Editing a nanobody against a bacterial DUF5615 domain

Let's begin with the surface our nanobody covers. It lies on a bacterial DUF5615 domain-containing protein, where the end of a helix meets neighbouring loops, and it is rich in acidic side chains.

Here is the target: MRILLDENVDRRLKRDFTGGHEVVTVAEAGWVGKSNGEFLKLAEREFDVLLSTDKGIPHQQNLSGFDLTVLLLRARSNAYEDLAPLMDEVNAALESVESGTVVRISSDR

And here is the starting nanobody: QVQLVESGGGLVQAGDSLRLACAASGISIRRYAMGWFRQAPGKEREYIARIKRSGAFKYYADSVKGRYTISRDNAKNTAYLQMNSLKPEDTANYYCAASEGGGKDAGEEEYDYWGQGTQVTVSS

Structure prediction before any mutation:
């Protein structure tokens, strides 16, 4: 699958993906400065999964109509050291994604 | 010129299988979602299947779910529809279509290019 890392997701997470996915950052795609609606429309065309920490996405958009899965990470901070422990759950979720859904993945604290 | 050419239609008996192919020229299907529609005599055209440009997500109308499989081969620039357990009710002209936009709920208006159709006839 093609996976988009949202702007504030640490690019070092690319190395923690398994399963042979293609992983691209928002910067590499050239999509800085887009509204959430514009961004999701572009993302659903080019990507299958958006990995994000932006809690606003499911509150601001009806994702059920999008051809995209959103994996929403919640950890103590957006630092790599806090997000990386979630990657086992991320990799497991990627085995059974459904379009138009939000999968929430949180640290236990 | 963009062309989508369907093939693989024909006359079969109930319970048989068929595989339709949709060969594209003038576009690279890797940039498009591909869909299949059908139209029976005297009825409106019916959406039956869609596959995302990546192939990651496949969608089916309830009437064909479990019996039909959509697929794509981007290297051959071709989409496919495998139809199993065919019924007389599946008799129709089958069209492939390509869409640059739209989501999983895209209607006919979201499809940019259409093939000419291939006839599938299922006898009892």
């Amino acid at each position: 699958m093609r996976i988009l890392l949202d702007e504030n997701v640490d690019r070092r997470l690319k190395r923690d993906f398994t399963g042979g996915h293609e992983v691209v950052t928002v910067a590499e795609a050239g999509w800085v400065g887009k509204s959430n609606g514009e961004f999701l429309k572009l993302a659903e065309r080019e990507f299958d999964v958006l990995l994000s920490t932006d809690k606003g996405i499911p509150h601001q958009q009806n994702l059920s109509g999008f051809d995209l899965t959103v994996l929403l990470l919640r950890a103590r901070s957006n630092a790599y050291e806090d997000l990386a422990p979630l990657m086992d759950e991320v990799n497991a979720a990627l085995e059974s994604v459904e379009s138009g859904t939000v999968v929430r993945i949180s640290s236990d604290r | 010129q963009v062309q989508l050419v369907e093939s693989g239609g024909g006359l079969v008996q109930a319970g048989d299988s068929l595989r339709l192919a949709c060969a594209a020229s003038g576009i690279s299907i890797r940039r498009y979602a591909m869909g299949w529609f059908r139209q029976a005599p005297g009825k409106e055209r019916e959406y039956i299947a869609r596959i995302k440009r990546s192939g990651a997500f496949k969608y089916y109308a309830d009437s064909v779910k479990g019996r039909y499989t959509i697929s794509r081969d981007n290297a051959k620039n071709t989409a496919y529809l495998q139809m199993n357990s065919l019924k007389p009710e599946d008799t129709a002209n089958y069209y492939c279509a390509a869409s640059e936009g739209g989501g999983k709920d895209a209607g006919e208006e979201e499809y940019d290019y259409w093939g000419q159709g291939t006839q599938v006839t299922v006898s009892s």

Numbering runs sequentially along each chain, with no antibody scheme. Every structure, and every verdict on whether binding rises, falls or holds, is computed rather than measured. Each round edits the best design so far, which we call the parent.

Round 1. Lys52His/Phe57His weakens predicted binding. In the parent's CDR2, Lys52 forms a salt bridge with the target's Asp48 and hydrogen-bonds to the backbone of Glu44, Phe47 and Asp67. The binder's Phe57 rests against the target's Asp48, Asp67 and Val97 through Ser99. The variant cannot be placed reliably. Histidine is shorter than lysine, usually uncharged and more polar than phenylalanine, so either edit could be responsible.

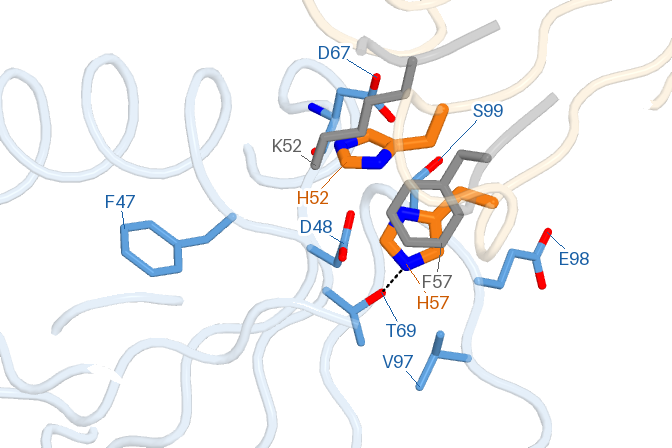
Lys52His/Phe57His near the target's Asp48, Asp67 and Val97, with old side chains gray, new ones orange and target residues blue, as in all close-ups. The close-ups each come from a single predicted structure, whose polar contacts are dashed; the text follows the consensus of the predictions, so the two can differ.

Round 2. The binder with Arg53Asn is predicted to outbind the parent. This CDR2 arginine lies against the target's Arg45, hydrogen-bonds to its backbone and pairs with Glu46. Asparagine keeps only the backbone bond. Why might giving up a salt bridge help? Perhaps it is worth less than the relief of separating two positive charges. This design becomes the parent.

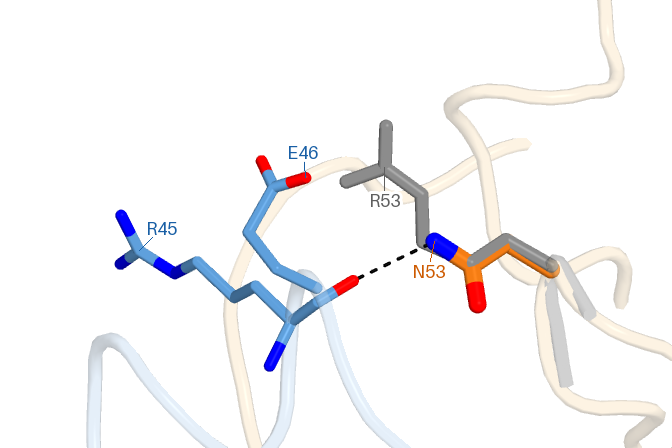
Arg53Asn beside the target's Arg45 and Glu46.

Round 3. If we make Arg50Tyr/Ser54Gly/Gly101Asn, we can expect far weaker binding. In CDR2, Arg50 pairs with the target's Asp67 and Ser54 hydrogen-bonds to its Asp48, while Gly101 in CDR3 only grazes its Arg45. No dependable complex emerges. Stripping partners from both aspartates is a plausible cause, though we cannot divide the blame.

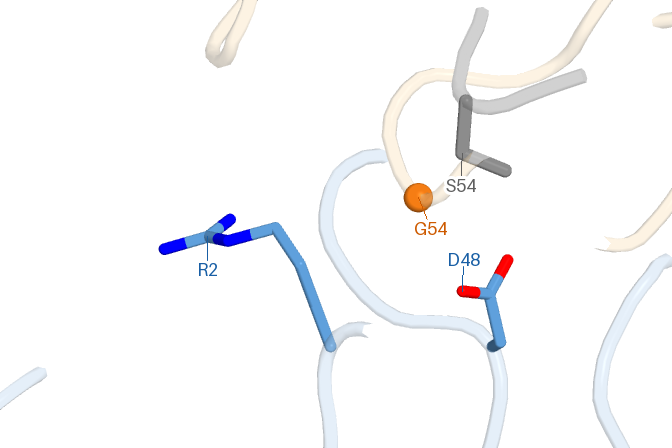
Ser54Gly near the target's Arg2 and Asp48.

Round 4. Swap in Ala33Ser/Tyr59Asn/Gly102His and the binder ends up much stronger in the prediction. Position 33 in CDR1 has no lasting target contact before or after. Neither does position 59 in CDR2, although its tyrosine did reach the target in the starting design. In CDR3, Gly102 just brushes the target's Glu44 and Arg45, whereas histidine settles against Asp67. The binder's Lys104 also loses contact with the target's Gly65. The added ring may supply useful contact area, but it is not tested alone, and all three edits go forward.

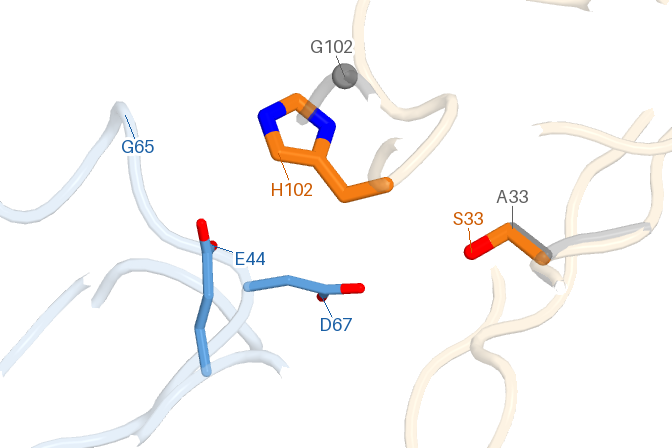
Ala33Ser and Gly102His, with the binders superposed, near the target's Glu44, Gly65 and Asp67.

Round 5. Carrying Arg31Tyr/His102Gly/Lys104Arg, the binder is predicted to bind worse than the parent. Position 31 in CDR1 loses its salt bridge to the target's Glu46, and glycine gives up most of histidine's contact with Asp67. The binder's Lys104 hydrogen-bonds to the target's Ser99 and the backbone of Ser64 and Phe66. Arginine instead lies along Ser99 and Gly100, bonding only to the Ser99 backbone. The binder's Glu100 also lets go of the target's Arg45. Any of these losses could matter.

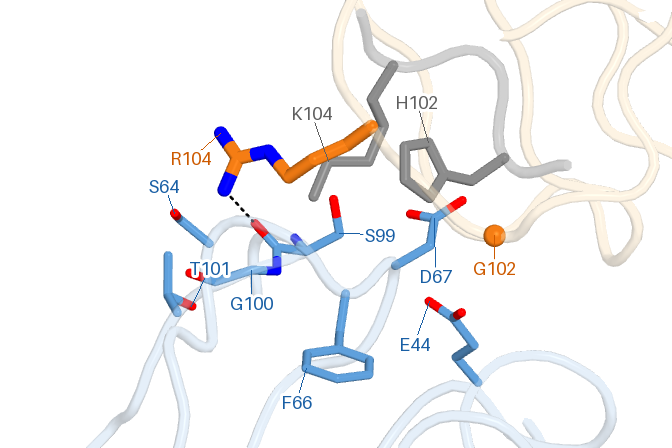
His102Gly and Lys104Arg near the target's Glu44, Phe66, Asp67 and Ser99.

Round 6. Ser54Pro sharply weakens modelled binding and leaves the binder's position uncertain. With a single edit, we know where the cost lies. The serine hydrogen-bonds to the target's Asp48, while proline has neither a hydroxyl nor a backbone NH to offer and may also distort CDR2.

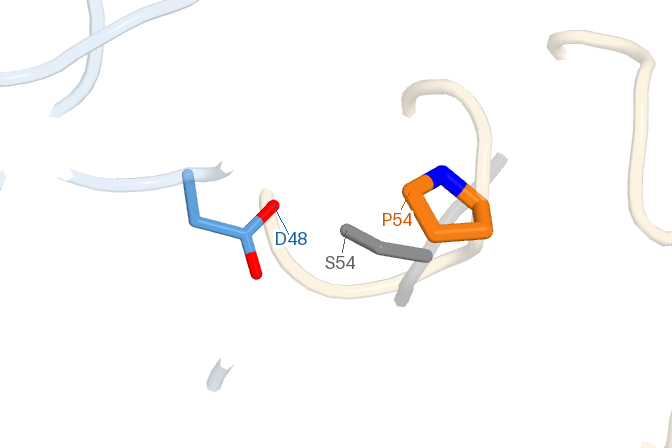
Ser54Pro, superposed on the parent complex, beside the target's Asp48.

Round 7. The binder with Arg31Thr/Phe57Arg/Lys104Arg is predicted to fall far short of the parent. Threonine cannot reproduce Arg31's salt bridge to the target's Glu46, and Lys104's hydrogen bonds are again at stake. Position 57 trades a flat ring, lying against the target's Leu68 and Val97 among others, for a flexible charged chain. No trustworthy arrangement results, so adding positive charge near an acidic surface is apparently not enough.

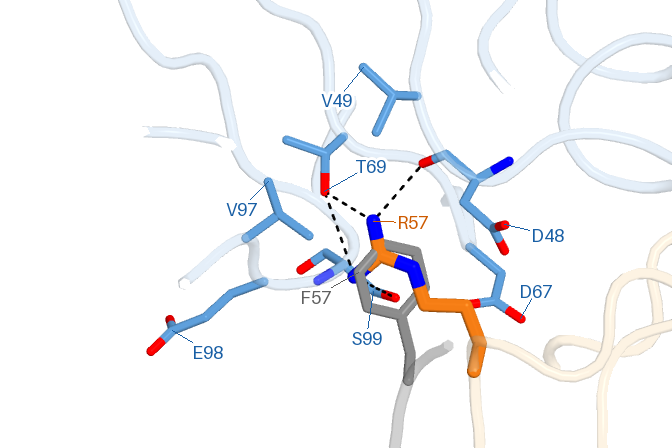
Phe57Arg near the target's Asp48, Asp67, Val97 and Glu98.

Round 8. If the edits are Arg31Phe/Lys52Pro/Lys104Pro, the binder is expected to hold the target far less strongly. Three positive side chains disappear, including those paired with the target's Glu46 and Asp48, and the model finds no convincing fit. The prolines cannot replace the lysines' hydrogen bonds and may bend both loops as well.

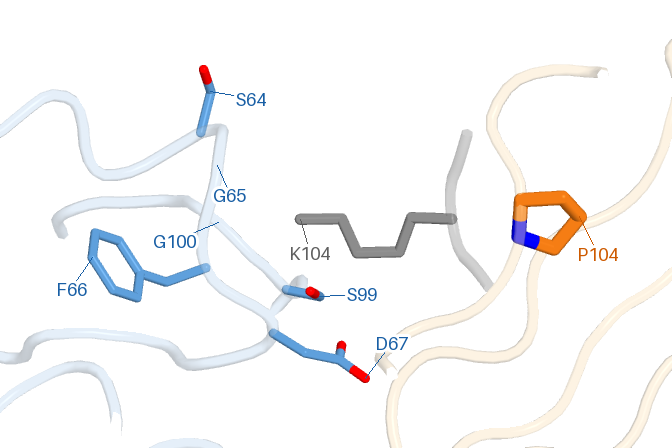
Lys104Pro, superposed on the parent complex, near the target's Ser64, Phe66 and Ser99.

Round 9. Swap in Lys52Arg/Ala56Pro/Lys104Ile and predicted binding ends up far weaker, with no settled placement. Ala56, in CDR2, normally nestles against the target's Met1 and Asp48, and proline may strain that turn. Isoleucine cannot make Lys104's side-chain hydrogen bonds. Arginine keeps the charge at 52, and its broader tip might fit poorly, but this combination cannot tell us.

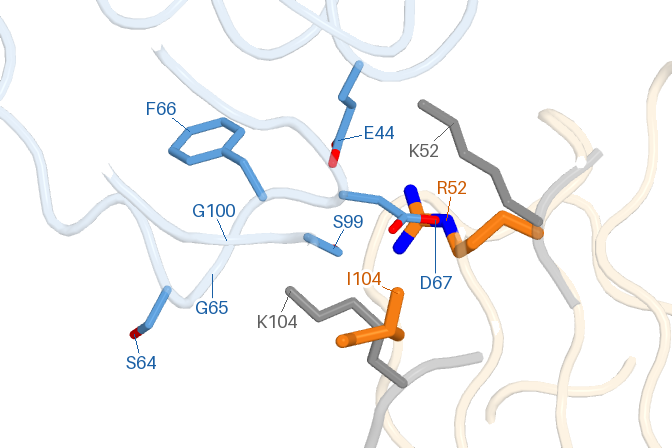
Lys52Arg and Lys104Ile, superposed on the parent complex, near the target's Glu44, Asp67 and Ser99.

Round 10. Carrying Lys52Trp alone, the binder does far worse in the prediction and cannot be positioned with any certainty. Think of the lysine as a slender stalk delivering a positive charge to the target's Asp48 and the backbone oxygens of Glu44, Phe47 and Asp67. A bulky neutral ring probably suits neither the space nor the charge.

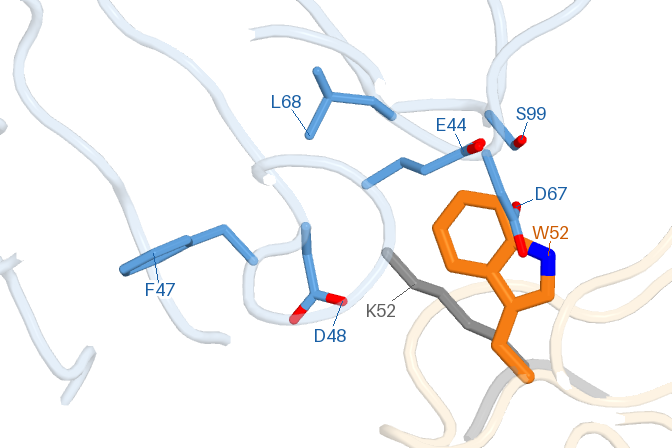
Lys52Trp, superposed on the parent complex, near the target's Glu44, Phe47, Asp48 and Asp67.

Round 11. Asp105Val/Ala106Met strengthens predicted binding. Neither CDR3 position touches the target consistently, before or after, but their neighbours shift. The binder's His102 leaves the target's Asp67 to lie against Lys41, Glu44 and Phe66, hydrogen-bonding to Glu44, while its Lys104 releases the target's Ser64 backbone. The benefit seems indirect, perhaps from a reshaped loop or less negative charge near an acidic surface. Both edits join the parent.

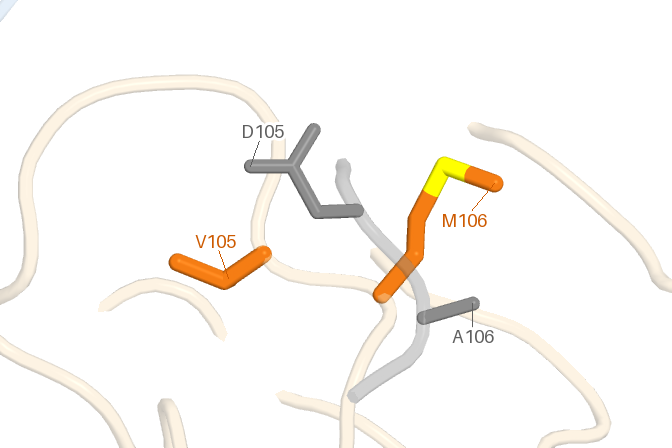
Asp105Val/Ala106Met, with the binders superposed and no target residue close enough to draw.

Round 12. The binder with Ser54Asp/Phe57Leu is predicted to underperform the parent badly, and its placement is doubtful. Aspartate puts a negative charge where serine bonds to the target's Asp48, inviting repulsion. Leucine stays hydrophobic but lacks the broad face that phenylalanine presents to the target's Val97 through Ser99. Either could account for the loss.

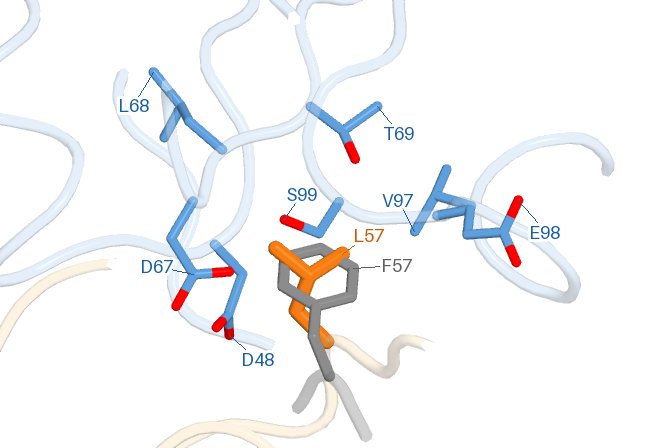
Phe57Leu near the target's Asp48, Asp67, Val97 and Ser99.

Round 13. If we make only Phe57Gly, modelled binding is far weaker, and no credible complex remains. The ring spans the target's Asp48, Asp67 and Val97 through Ser99, and glycine has nothing to fill that space. Together with the histidine, arginine and leucine variants, this suggests a need for a large, flat, nonpolar side chain.

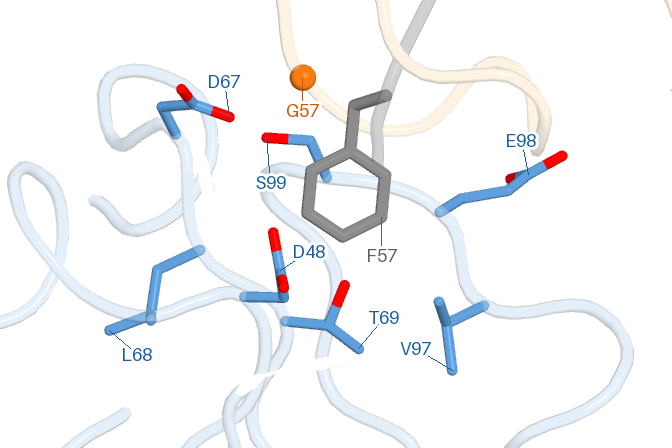
Phe57Gly near the target's Asp48, Asp67 and Val97 through Ser99.

Round 14. Swap in Ser33Asp/Ala56Ser/Gly103Asp and we get a much weaker predicted binder. Ser33 only skims the target's Asp67, and aspartate gains a salt bridge with Arg45 while sitting close to that acid. Ser56 hydrogen-bonds to the target's Asp48 but loses Met1. In CDR3, Asp103 keeps glycine's backbone bond to the target's Glu44 yet brings a like charge beside it. The binder's His102 loses its bond to the target's Glu44 and its contact with Phe66. Repulsion probably outweighs the gains, which include new contacts from the binder's Gly101 and Lys104.

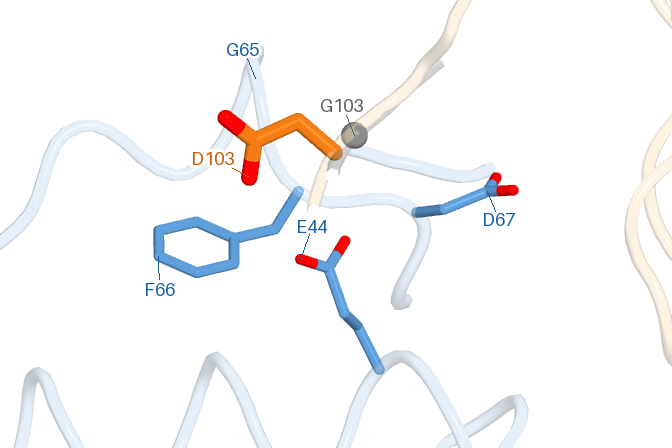
Gly103Asp near the target's Glu44, Phe66 and Asp67.

Round 15. Carrying Lys104Ser, the binder is expected to bind worse than the parent. Lysine lies along the target's Ser99 and hydrogen-bonds to its backbone. Serine still bonds to Ser99 but loses that packing, and a new contact between the binder's Phe57 and the target's Leu68 does not compensate. Reach and charge may both count, although the arginine variants suggest they are no guarantee.

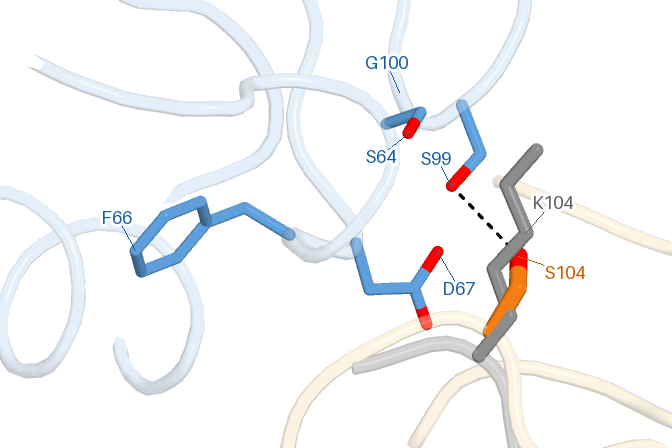
Lys104Ser near the target's Phe66, Asp67 and Ser99.

Round 16. His102Gly/Lys104Arg/Glu109Asp lowers predicted binding. Glycine gives up histidine's hold on the target's Lys41, Glu44 and Phe66, merely grazing Glu44 and Arg45. Arg104 leaves the target's Ser99 for Phe66 and Asp67, and the binder's Phe57 again picks up the target's Leu68. Position 109, also in CDR3, makes no persistent contact either way. The first two edits recur from round 5, which casts suspicion on the pair without separating them.

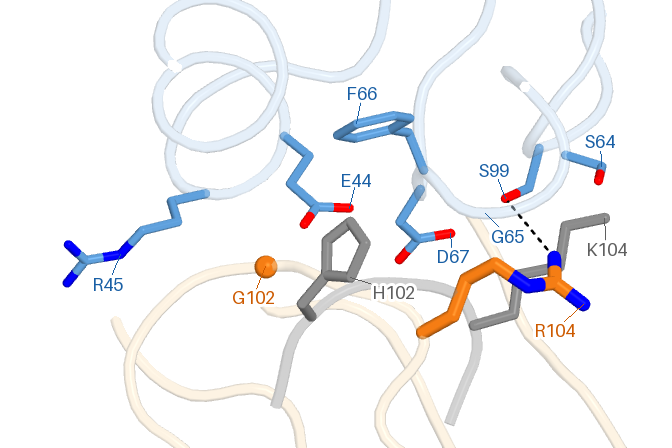
His102Gly and Lys104Arg near the target's Glu44, Phe66, Asp67 and Ser99.

So the best design comes from round 11 and carries Ala33Ser/Arg53Asn/Tyr59Asn/Gly102His/Asp105Val/Ala106Met. It is predicted to bind far better than the starting nanobody, with a confidently modelled interface.

Here is its sequence: QVQLVESGGGLVQAGDSLRLACAASGISIRRYSMGWFRQAPGKEREYIARIKNSGAFKNYADSVKGRYTISRDNAKNTAYLQMNSLKPEDTANYYCAASEGHGKVMGEEEYDYWGQGTQVTVSS

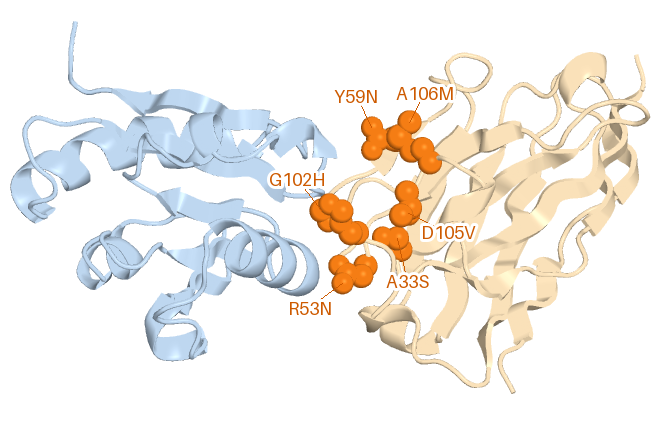
The whole final complex, with the target pale blue, the binder pale orange and side chains that differ from the start as orange spheres.

What does this target want? The predictions favor a CDR2 built around its Asp48 and Asp67. On the binder, that means a slender positive lysine at 52, a small hydrogen-bond donor at 54 and a broad nonpolar ring at 57, each supported by a single-edit round. Neutral asparagine is preferred to arginine at 53, beside the target's Arg45. Arg50 pairs with the target's Asp67 and small Ala56 touches its Met1, though neither is tested alone.

In CDR3, the predictions favor Lys104 reaching the target's Ser99 and, less certainly, His102 and Gly103 against its Glu44, followed by Val105 and Met106. They argue against prolines in the contact loops, bulk at 52, losing the ring at 57, and new acidic side chains facing the target's Glu44, Asp48 or Asp67.